The target is an HPt domain-containing protein from unclassified Betaproteobacteria, possibly a single domain of it.

Target sequence: MIILHCYRSHRMPEAFETVVVPRELETLIPAFLANRGKELDALRAALAAANFTQLREIGHRMKGVGASYGFTRISSIGAQIESAARSLDRVALAGQIEAYAGHLRSVRVVYG

Starting nanobody (VHH), numbered sequentially along the chain: EVQLVESGGGLVQAGGSLRLSCVASGITLSLYAMAWYRQPPGNERDWVATIILGYTSYADSVKGRFTVSRDNAKNTLYLQMNSLEPEDTATYYCWDLERLIWGQGTLVTVSS

In silico complex, binder last:
Amino acid sequence: MIILHCYRSHRMPEAFETVVVPRELETLIPAFLANRGKELDALRAALAAANFTQLREIGHRMKGVGASYGFTRISSIGAQIESAARSLDRVALAGQIEAYAGHLRSVRVVYG
Amino acid sequence: EVQLVESGGGLVQAGGSLRLSCVASGITLSLYAMAWYRQPPGNERDWVATIILGYTSYADSVKGRFTVSRDNAKNTLYLQMNSLEPEDTATYYCWDLERLIWGQGTLVTVSS
């Protein structure tokens, strides 16, 4: 949707997805997010290798990791990756992996 | 090298209790972001509980019955399981959320 407005030569506004995390966890969030980057790399490598077993396992772990840190979007993407891996759906897998990349780029953490 | 070793599993009657331990060995580590998972016979690993610093979270199916805790001086993670039900029968694994490593598992069997 936002892409369609690029033809007006306007800079698109930055889109954010806010996650509220307990302040006591602030020092852990950079490492948590860095590990999500490594996880994204592993997902891309597994898809390139057609390793659906590994894709399913990573998706399953994302569900728990997301819940643990309060990142419900990560949990949702993990569930979709797990489901798509079970059905060997490479197109759905590619879409969800890119949705994960997008989420990690746009997420803003607010401490409360 | 870091290793996680679970223990404390066994056979227990419904309504009973067990306390699982997960001992970390290798280089000196803080167990600040740890989880318990379980794998029922013939099923995938399911998230059970997480402890991040002093914050805990639980799967709905175990909330109120299970308690996760940790003793960093002993590099040990605990899972106290009360009011056990046959549906709790599974191999229980500890999981290091930041190092992405699993333990070997300990079997819990709850008989009716």
């Amino acid at each position: 949707m936002i892409i369609l407005h690029c033809y007006r030569s306007h800079r698109m506004p930055e889109a954010f997805e806010t996650v509220v995390v307990p302040r006591e966890l602030e020092t852990l969030i950079p490492a948590f997010l860095a590990n999500r980057g490594k996880e994204l790399d592993a997902l891309r490598a597994a898809l390139a290798a057609a390793n659906f077993t590994q894709l399913r396992e990573i998706g399953h772990r994302m569900k728990g990791v997301g819940a643990s840190y309060g990142f419900t979007r990560i949990s949702s993407i993990g569930a979709q990756i797990e489901s798509a891996a079970r059905s060997l759906d490479r197109v759905a897998l590619a879409g969800q992996i890119e949705a994960y990349a997008g989420h990690l780029r746009s997420v803003r953490v607010v401490y409360g | 090298e870091v290793q996680l070793v679970e223990s404390g599993g066994g056979l227990v009657q419904a309504g009973g209790s067990l306390r699982l331990s997960c001992v970390a060995s290798g280089i000196t580590l803080s167990l600040y972001a740890m989880a318990w998972y379980r794998q029922p016979p013939g099923n995938e690993r399911d998230w059970v509980a997480t402890i991040i610093l002093g914050y805990t979270s639980y799967a709905d199916s175990v909330k109120g019955r299970f308690t996760v805790s940790r003793d960093n001086a002993k590099n040990t993670l605990y899972l106290q399981m009360n009011s056990l039900e046959p549906e709790d029968t599974a191999t229980y694994y500890c999981w290091d959320l930041e190092r992405l490593i699993w333990g070997q598992g300990t079997l819990v069997t709850v008989s009716s």

None of these binders has been made or assayed, so every structure and binding effect is a prediction.

## Candidate 1: positions 52 and 57

Two substitutions go into the binder's CDR2 together, I to Y at position 52 and S to L at position 57. The candidate is inferior by the score to the starting design, which remains the incumbent. Neither molecule can be placed on the target with confidence, so there are no reliable contacts to explain the difference.

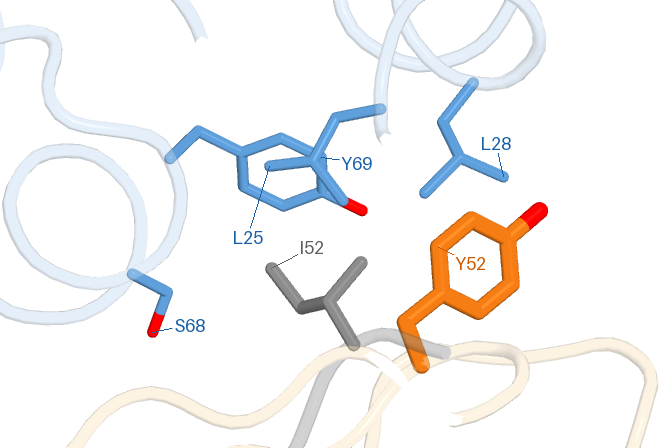
I to Y at position 52 is shown with the old side chain in gray, the new one in orange, and target residues L25, L28, S68 and Y69 in blue. These views use one predicted model apiece and draw its polar contacts as dashes; the text goes by what most predictions agree on, which may be fewer bonds.

## Candidate 2: positions 32 and 55

Y to W at position 32, in CDR1, is paired with Y to F at position 55, in CDR2. Predicted binding is weaker, and both are dropped. One enlarges an aromatic ring system and the other removes a hydroxyl, but the binder's placement stays uncertain and their effects cannot be separated.

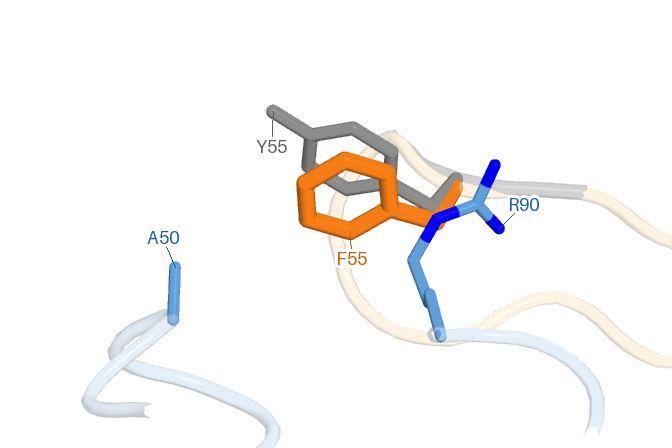
Y to F at position 55 is shown with target A50 and R90, the old binder being laid onto the new pose.

## Candidate 3: position 57

S to R at position 57, in CDR2, is superior by the score and gives a new incumbent. The model now settles on a binding mode, in which binder R57 hydrogen-bonds to the backbone of target A67 and lies against target S68. Arginine offers both reach and hydrogen-bond donors, which probably lets it anchor the loop where the short serine could not.

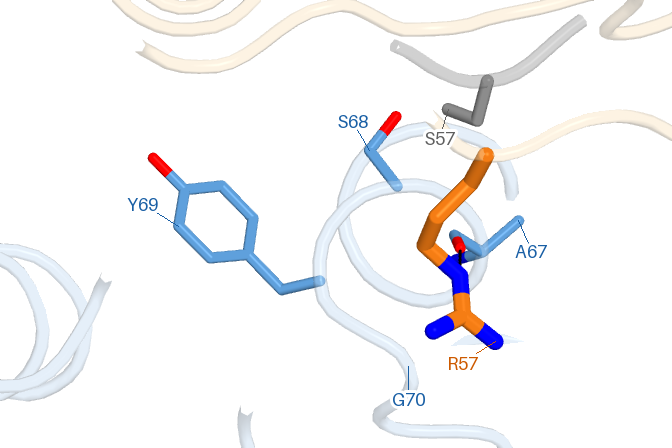
S to R at position 57 is shown with target A67, S68, Y69 and G70.

## Candidate 4: position 52

I to Y at position 52 is now made alone, and predicted binding is much weaker. In the incumbent, binder I52 nestles against target L25 and Y69, while the tyrosine variant has no dependable pose. This hydrophobic patch seems to suit a compact branched side chain and may lack room for a long ring with a polar tip. I52 stays.

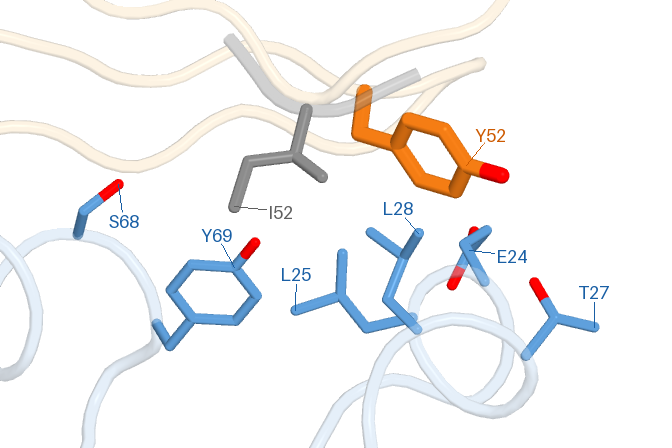
I to Y at position 52 is shown with target L25, L28, Y69 and their neighbors.

## Candidate 5: position 98

With E to G at position 98, in CDR3, the candidate is far inferior by the score. Binder E98 forms a hydrogen bond with target N35 and a salt bridge with target R36. Glycine can supply neither, and the binding mode becomes uncertain. Losing these polar links is a likely cause, though added loop flexibility could contribute. E98 is kept.

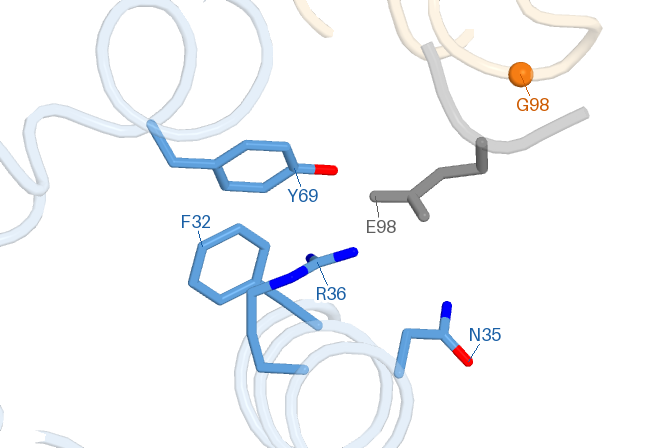
E to G at position 98 is shown with target F32, N35, R36 and Y69.

## Candidate 6: position 55

Y to Q at position 55 makes predicted binding weaker, so the incumbent stands. Binder Y55 rests on target P22 and L25. Glutamine still touches both and adds packing and a hydrogen bond with target E24, but binder R57 loses its bond to the target A67 backbone. A broad ring may cover the nonpolar patch better and help hold CDR2 in register, which a new polar contact apparently does not make up for.

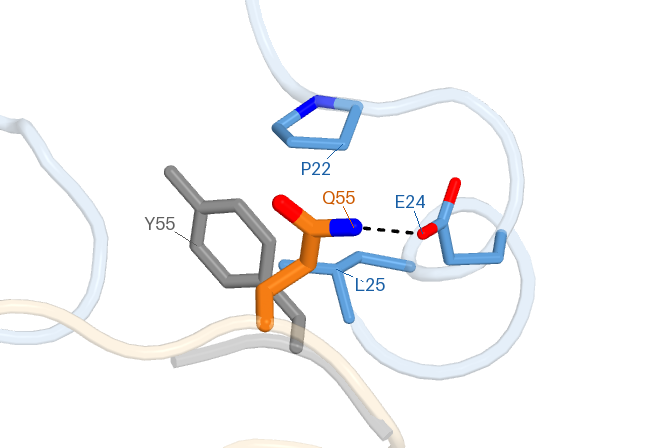
Y to Q at position 55 is shown with target P22, E24 and L25.

## Candidate 7: positions 55 and 57

This candidate combines Y to W at position 55 with R to E at position 57. It is far inferior by the score, and neither is retained. The model can no longer dock the binder reliably. Tryptophan may be too bulky over target P22 and L25, and glutamate cannot donate a hydrogen bond to the target A67 backbone as arginine does. Either or both could be responsible.

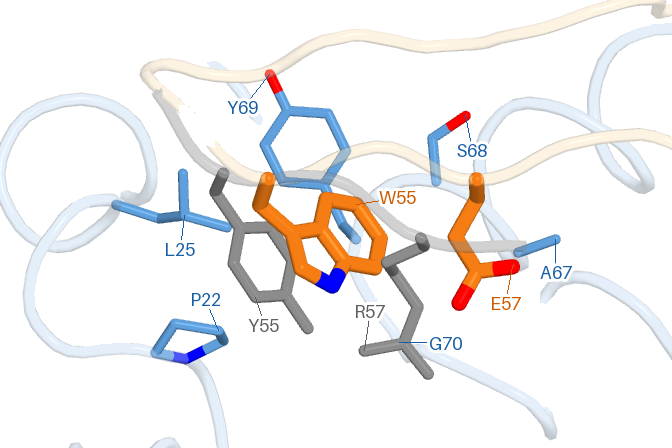
Y to W at position 55 and R to E at position 57 are shown with target P22, L25 and A67 through G70.

## Candidate 8: position 50

Predicted binding is much weaker after T to R at position 50, in CDR2. Binder T50 sits against target S68 and hydrogen-bonds to it, whereas the arginine variant finds no convincing placement. A small hydroxyl-bearing residue is a natural partner for serine at close range, and a long charged one probably crowds the site. The incumbent keeps T50.

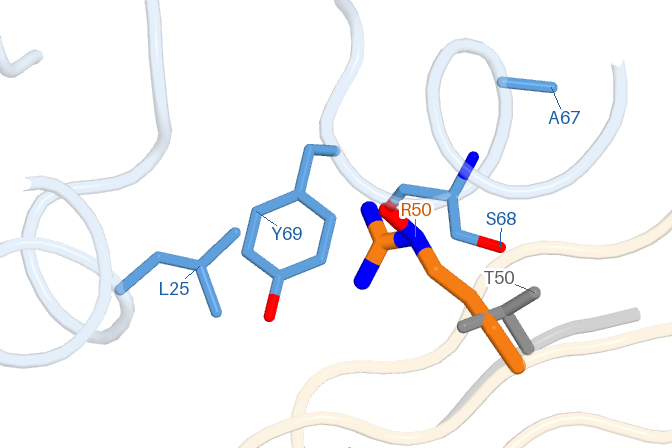
T to R at position 50 is shown with target L25, A67, S68 and Y69.

## Candidate 9: position 52

I to E at position 52 is far inferior by the score and is discarded. Isoleucine's packing against target L25 and Y69 gives way to an undefined binding mode. Burying a carboxylate on that patch would be costly. Taken with the tyrosine result, this suggests the site needs a side chain that is both nonpolar and modest in size.

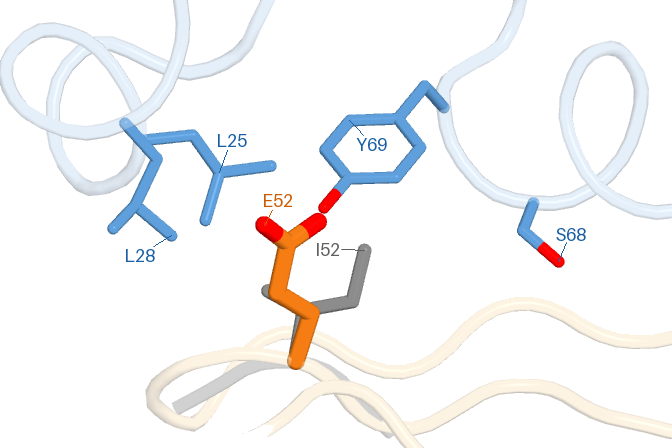
I to E at position 52 is shown with target L25, L28, S68 and Y69, the variant being laid onto the earlier design's pose.

## Candidate 10: position 57

R to N at position 57 gives weaker predicted binding, and R57 stays. Asparagine preserves the hydrogen bond to the target A67 backbone but no longer lies against target S68. The bond therefore seems to be only part of what arginine provides, with its long side chain also contributing through packing.

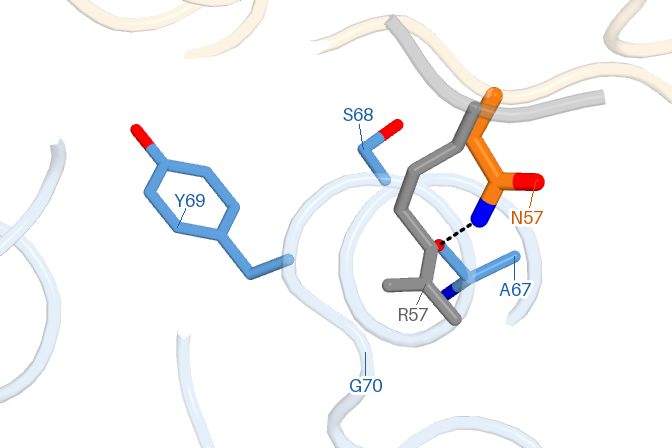
R to N at position 57 is shown with target A67, S68, Y69 and G70.

## Candidate 11: position 97

The substitution is L to Y at position 97, in CDR3, and the result is far inferior by the score. Binder L97 fits against target V65 and S68, but with tyrosine the pose becomes unreliable. As at position 52, a rigid ring may not fit where a branched aliphatic side chain does. Leucine is retained.

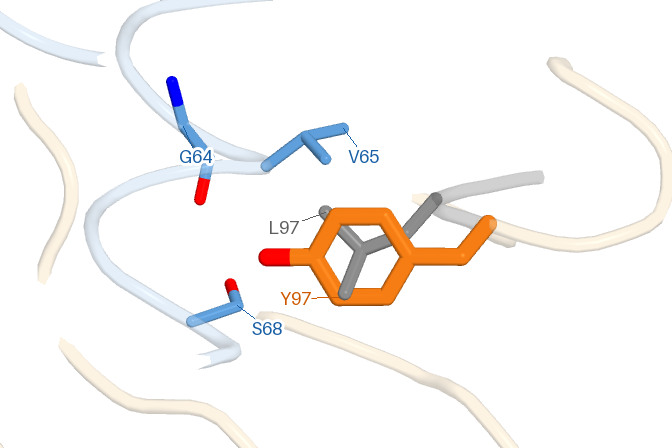
L to Y at position 97 is shown with target G64, V65 and S68, the variant being laid onto the earlier design's pose.

## Candidate 12: position 53

With L to R at position 53, in CDR2, predicted binding is stronger, and the candidate becomes the incumbent. Leucine touched target L25 and L28. Arginine gives up L25 but still leans on L28, and it hydrogen-bonds to target T27 and the backbone of target E24. Its aliphatic stem and polar tip seem well matched to this mixed surface.

The rest of the interface adjusts too. The backbones of binder G54 and Y55 gain hydrogen bonds to target E24, and binder E98 now packs against target N35, while binder W95 loses touch with target R61. Some of the gain may come from this reseating.

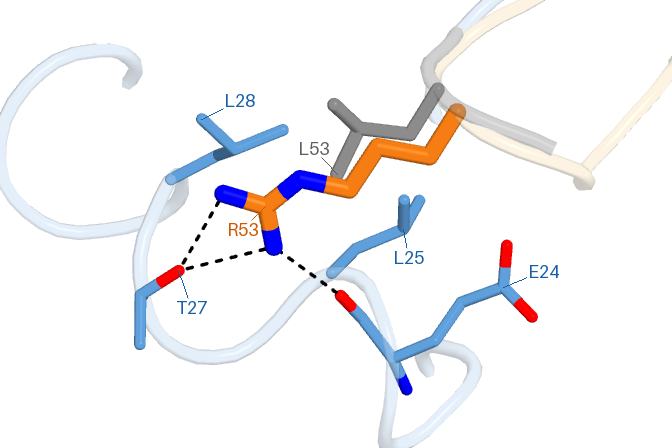
L to R at position 53 is shown with target E24, L25, T27 and L28.

## Candidate 13: position 55

Y to K at position 55 leaves the candidate far inferior by the score, and Y55 stays. The tyrosine covers target P22 and L25 while its backbone bonds to target E24. Lysine might in principle pair with that glutamate, yet no trustworthy pose emerges. As with glutamine, a flexible polar side chain appears to be a poor replacement for the ring.

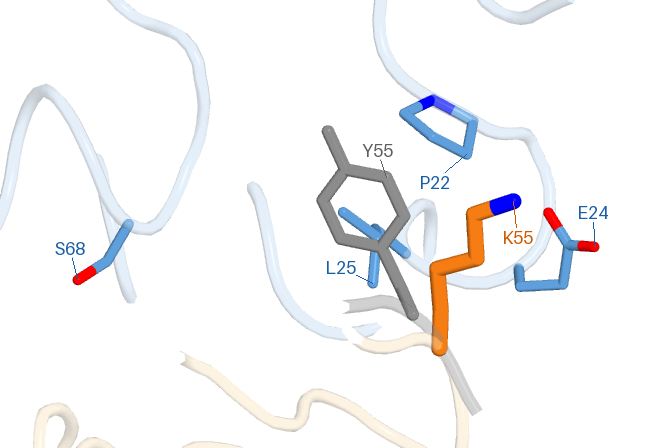
Y to K at position 55 is shown with target P22, E24, L25 and S68.

## Candidate 14: position 100

L to A at position 100, in CDR3, leaves predicted binding about the same, and the incumbent is unchanged. Binder L100 lies against target R61, whereas alanine makes no lasting contact with the target. The leucine's packing therefore appears to be worth little.

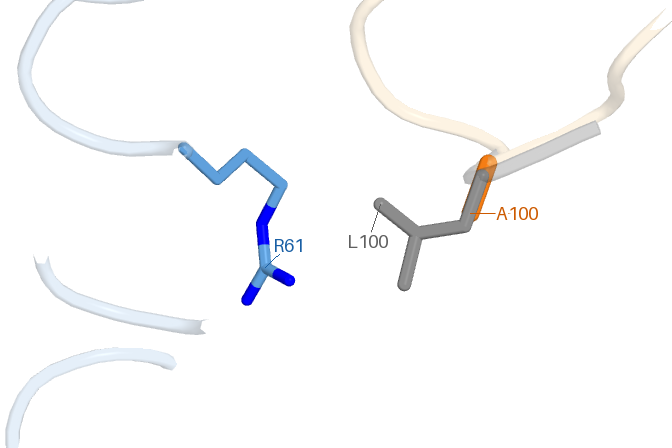
L to A at position 100 is shown with target R61.

## Candidate 15: position 50

T to E at position 50 results in much weaker predicted binding and is not kept. Threonine's close, hydrogen-bonded fit with target S68 is replaced by an uncertain placement of the whole binder. Longer side chains of both charges have now fared badly here, which points to limited space or poor tolerance of any buried charge.

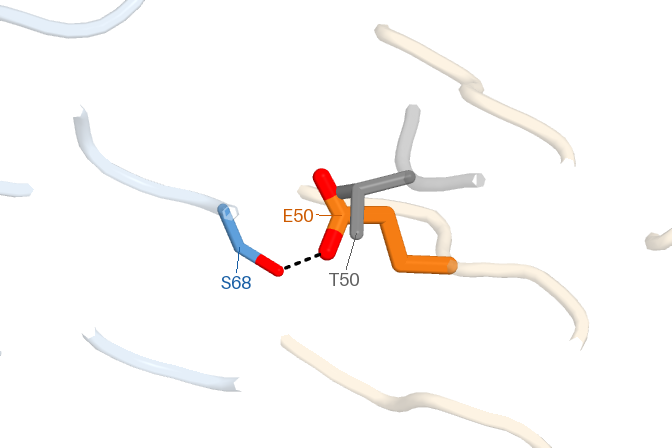
T to E at position 50 is shown with target S68.

## Candidate 16: positions 54 and 100

G to S at position 54, in CDR2, comes with L to R at position 100. The pair is superior by the score, and both pass into the new incumbent. Binder S54 keeps glycine's backbone hydrogen bond to target E24 and adds one from its hydroxyl. Binder R100 trades leucine's packing for a position close to target R61, where like charges would ordinarily repel. The serine contact is the easier one to rationalize, but this candidate cannot assign the gain to either substitution.

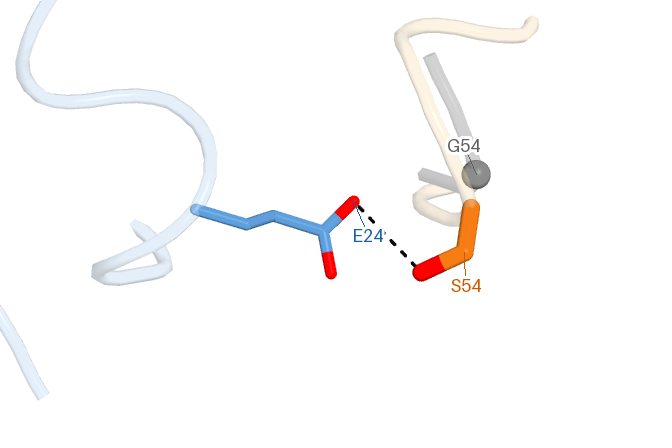
G to S at position 54 is shown with target E24.

## Candidate 17: position 54

After S to H at position 54, the candidate is roughly level by the score, so S54 remains. Histidine holds on to the backbone hydrogen bond with target E24 but lacks the side-chain one. The serine hydroxyl thus seems dispensable, which cautions against crediting it for the previous gain.

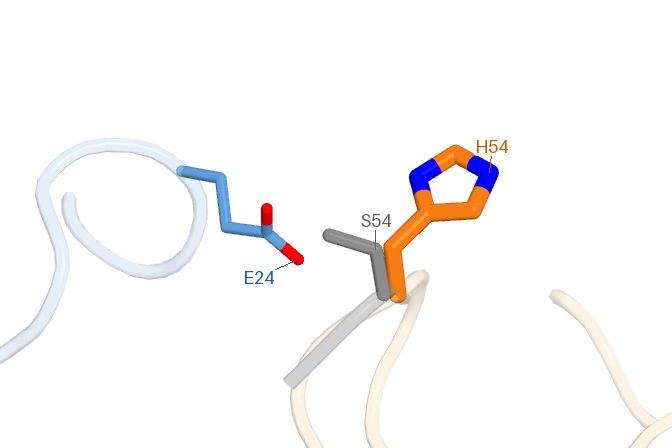
S to H at position 54 is shown with target E24.

## Candidate 18: position 100

R to D at position 100 makes predicted binding weaker, and R100 is kept. Charge alone would suggest the opposite, since an acid replaces a base next to target R61. However, the short aspartate only grazes R61 and forms no salt bridge. The contacts do not explain why arginine is preferred.

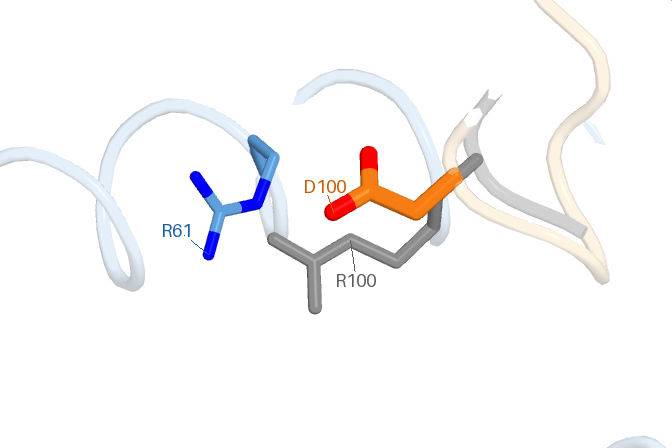
R to D at position 100 is shown with target R61.

## The resulting design

The best design overall is candidate 16, which carries L to R at position 53, G to S at position 54, S to R at position 57 and L to R at position 100. Its predicted binding is much stronger than that of the starting design, and its modelled interface is moderately confident.

Final sequence: EVQLVESGGGLVQAGGSLRLSCVASGITLSLYAMAWYRQPPGNERDWVATIIRSYTRYADSVKGRFTVSRDNAKNTLYLQMNSLEPEDTATYYCWDLERRIWGQGTLVTVSS

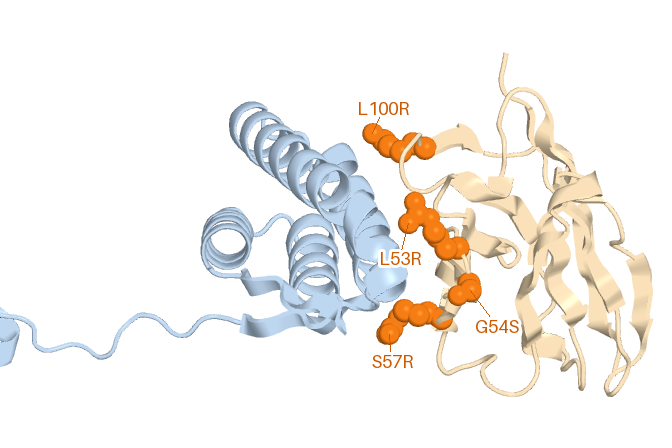
The final complex is shown with the target in pale blue, the binder in pale orange, and side chains that differ from the start as orange spheres.

## What the predictions favor

CDR2 carries much of the modelled interface, spanning a largely helical surface from target P22–L28 to A67–G70. The predictions favor a small hydroxyl-bearing residue at binder position 50 against target S68, a compact hydrophobic one at 52 against target L25 and Y69, and tyrosine at 55 over target P22 and L25. Arginine suits positions 53 and 57, where it combines packing with hydrogen bonds to the backbone of target E24 and A67, respectively. Position 54 bonds to target E24 through its own backbone and accepts serine or histidine about equally.

In CDR3, results on an earlier incumbent favor leucine at 97, by target V65 and S68, and glutamate at 98, by target N35 and R36. At 100, alanine matches leucine and arginine is preferred to aspartate, for no clear structural reason.

Other binder contacts go unprobed by substitution. A33 in CDR1 touches target Y69. In the framework, E44 forms a salt bridge with target R56, the R45 backbone bonds to target H60, and W47 lies on target G64 and A67 while bonding to S68.

The predictions disfavor long charged side chains at binder position 50, tyrosine at 52 or 97, an acid at 52, flexible polar residues at 55, shorter side chains at 57 and glycine at 98. Nor do they support choosing a charge just because the opposite one lies nearby on the target.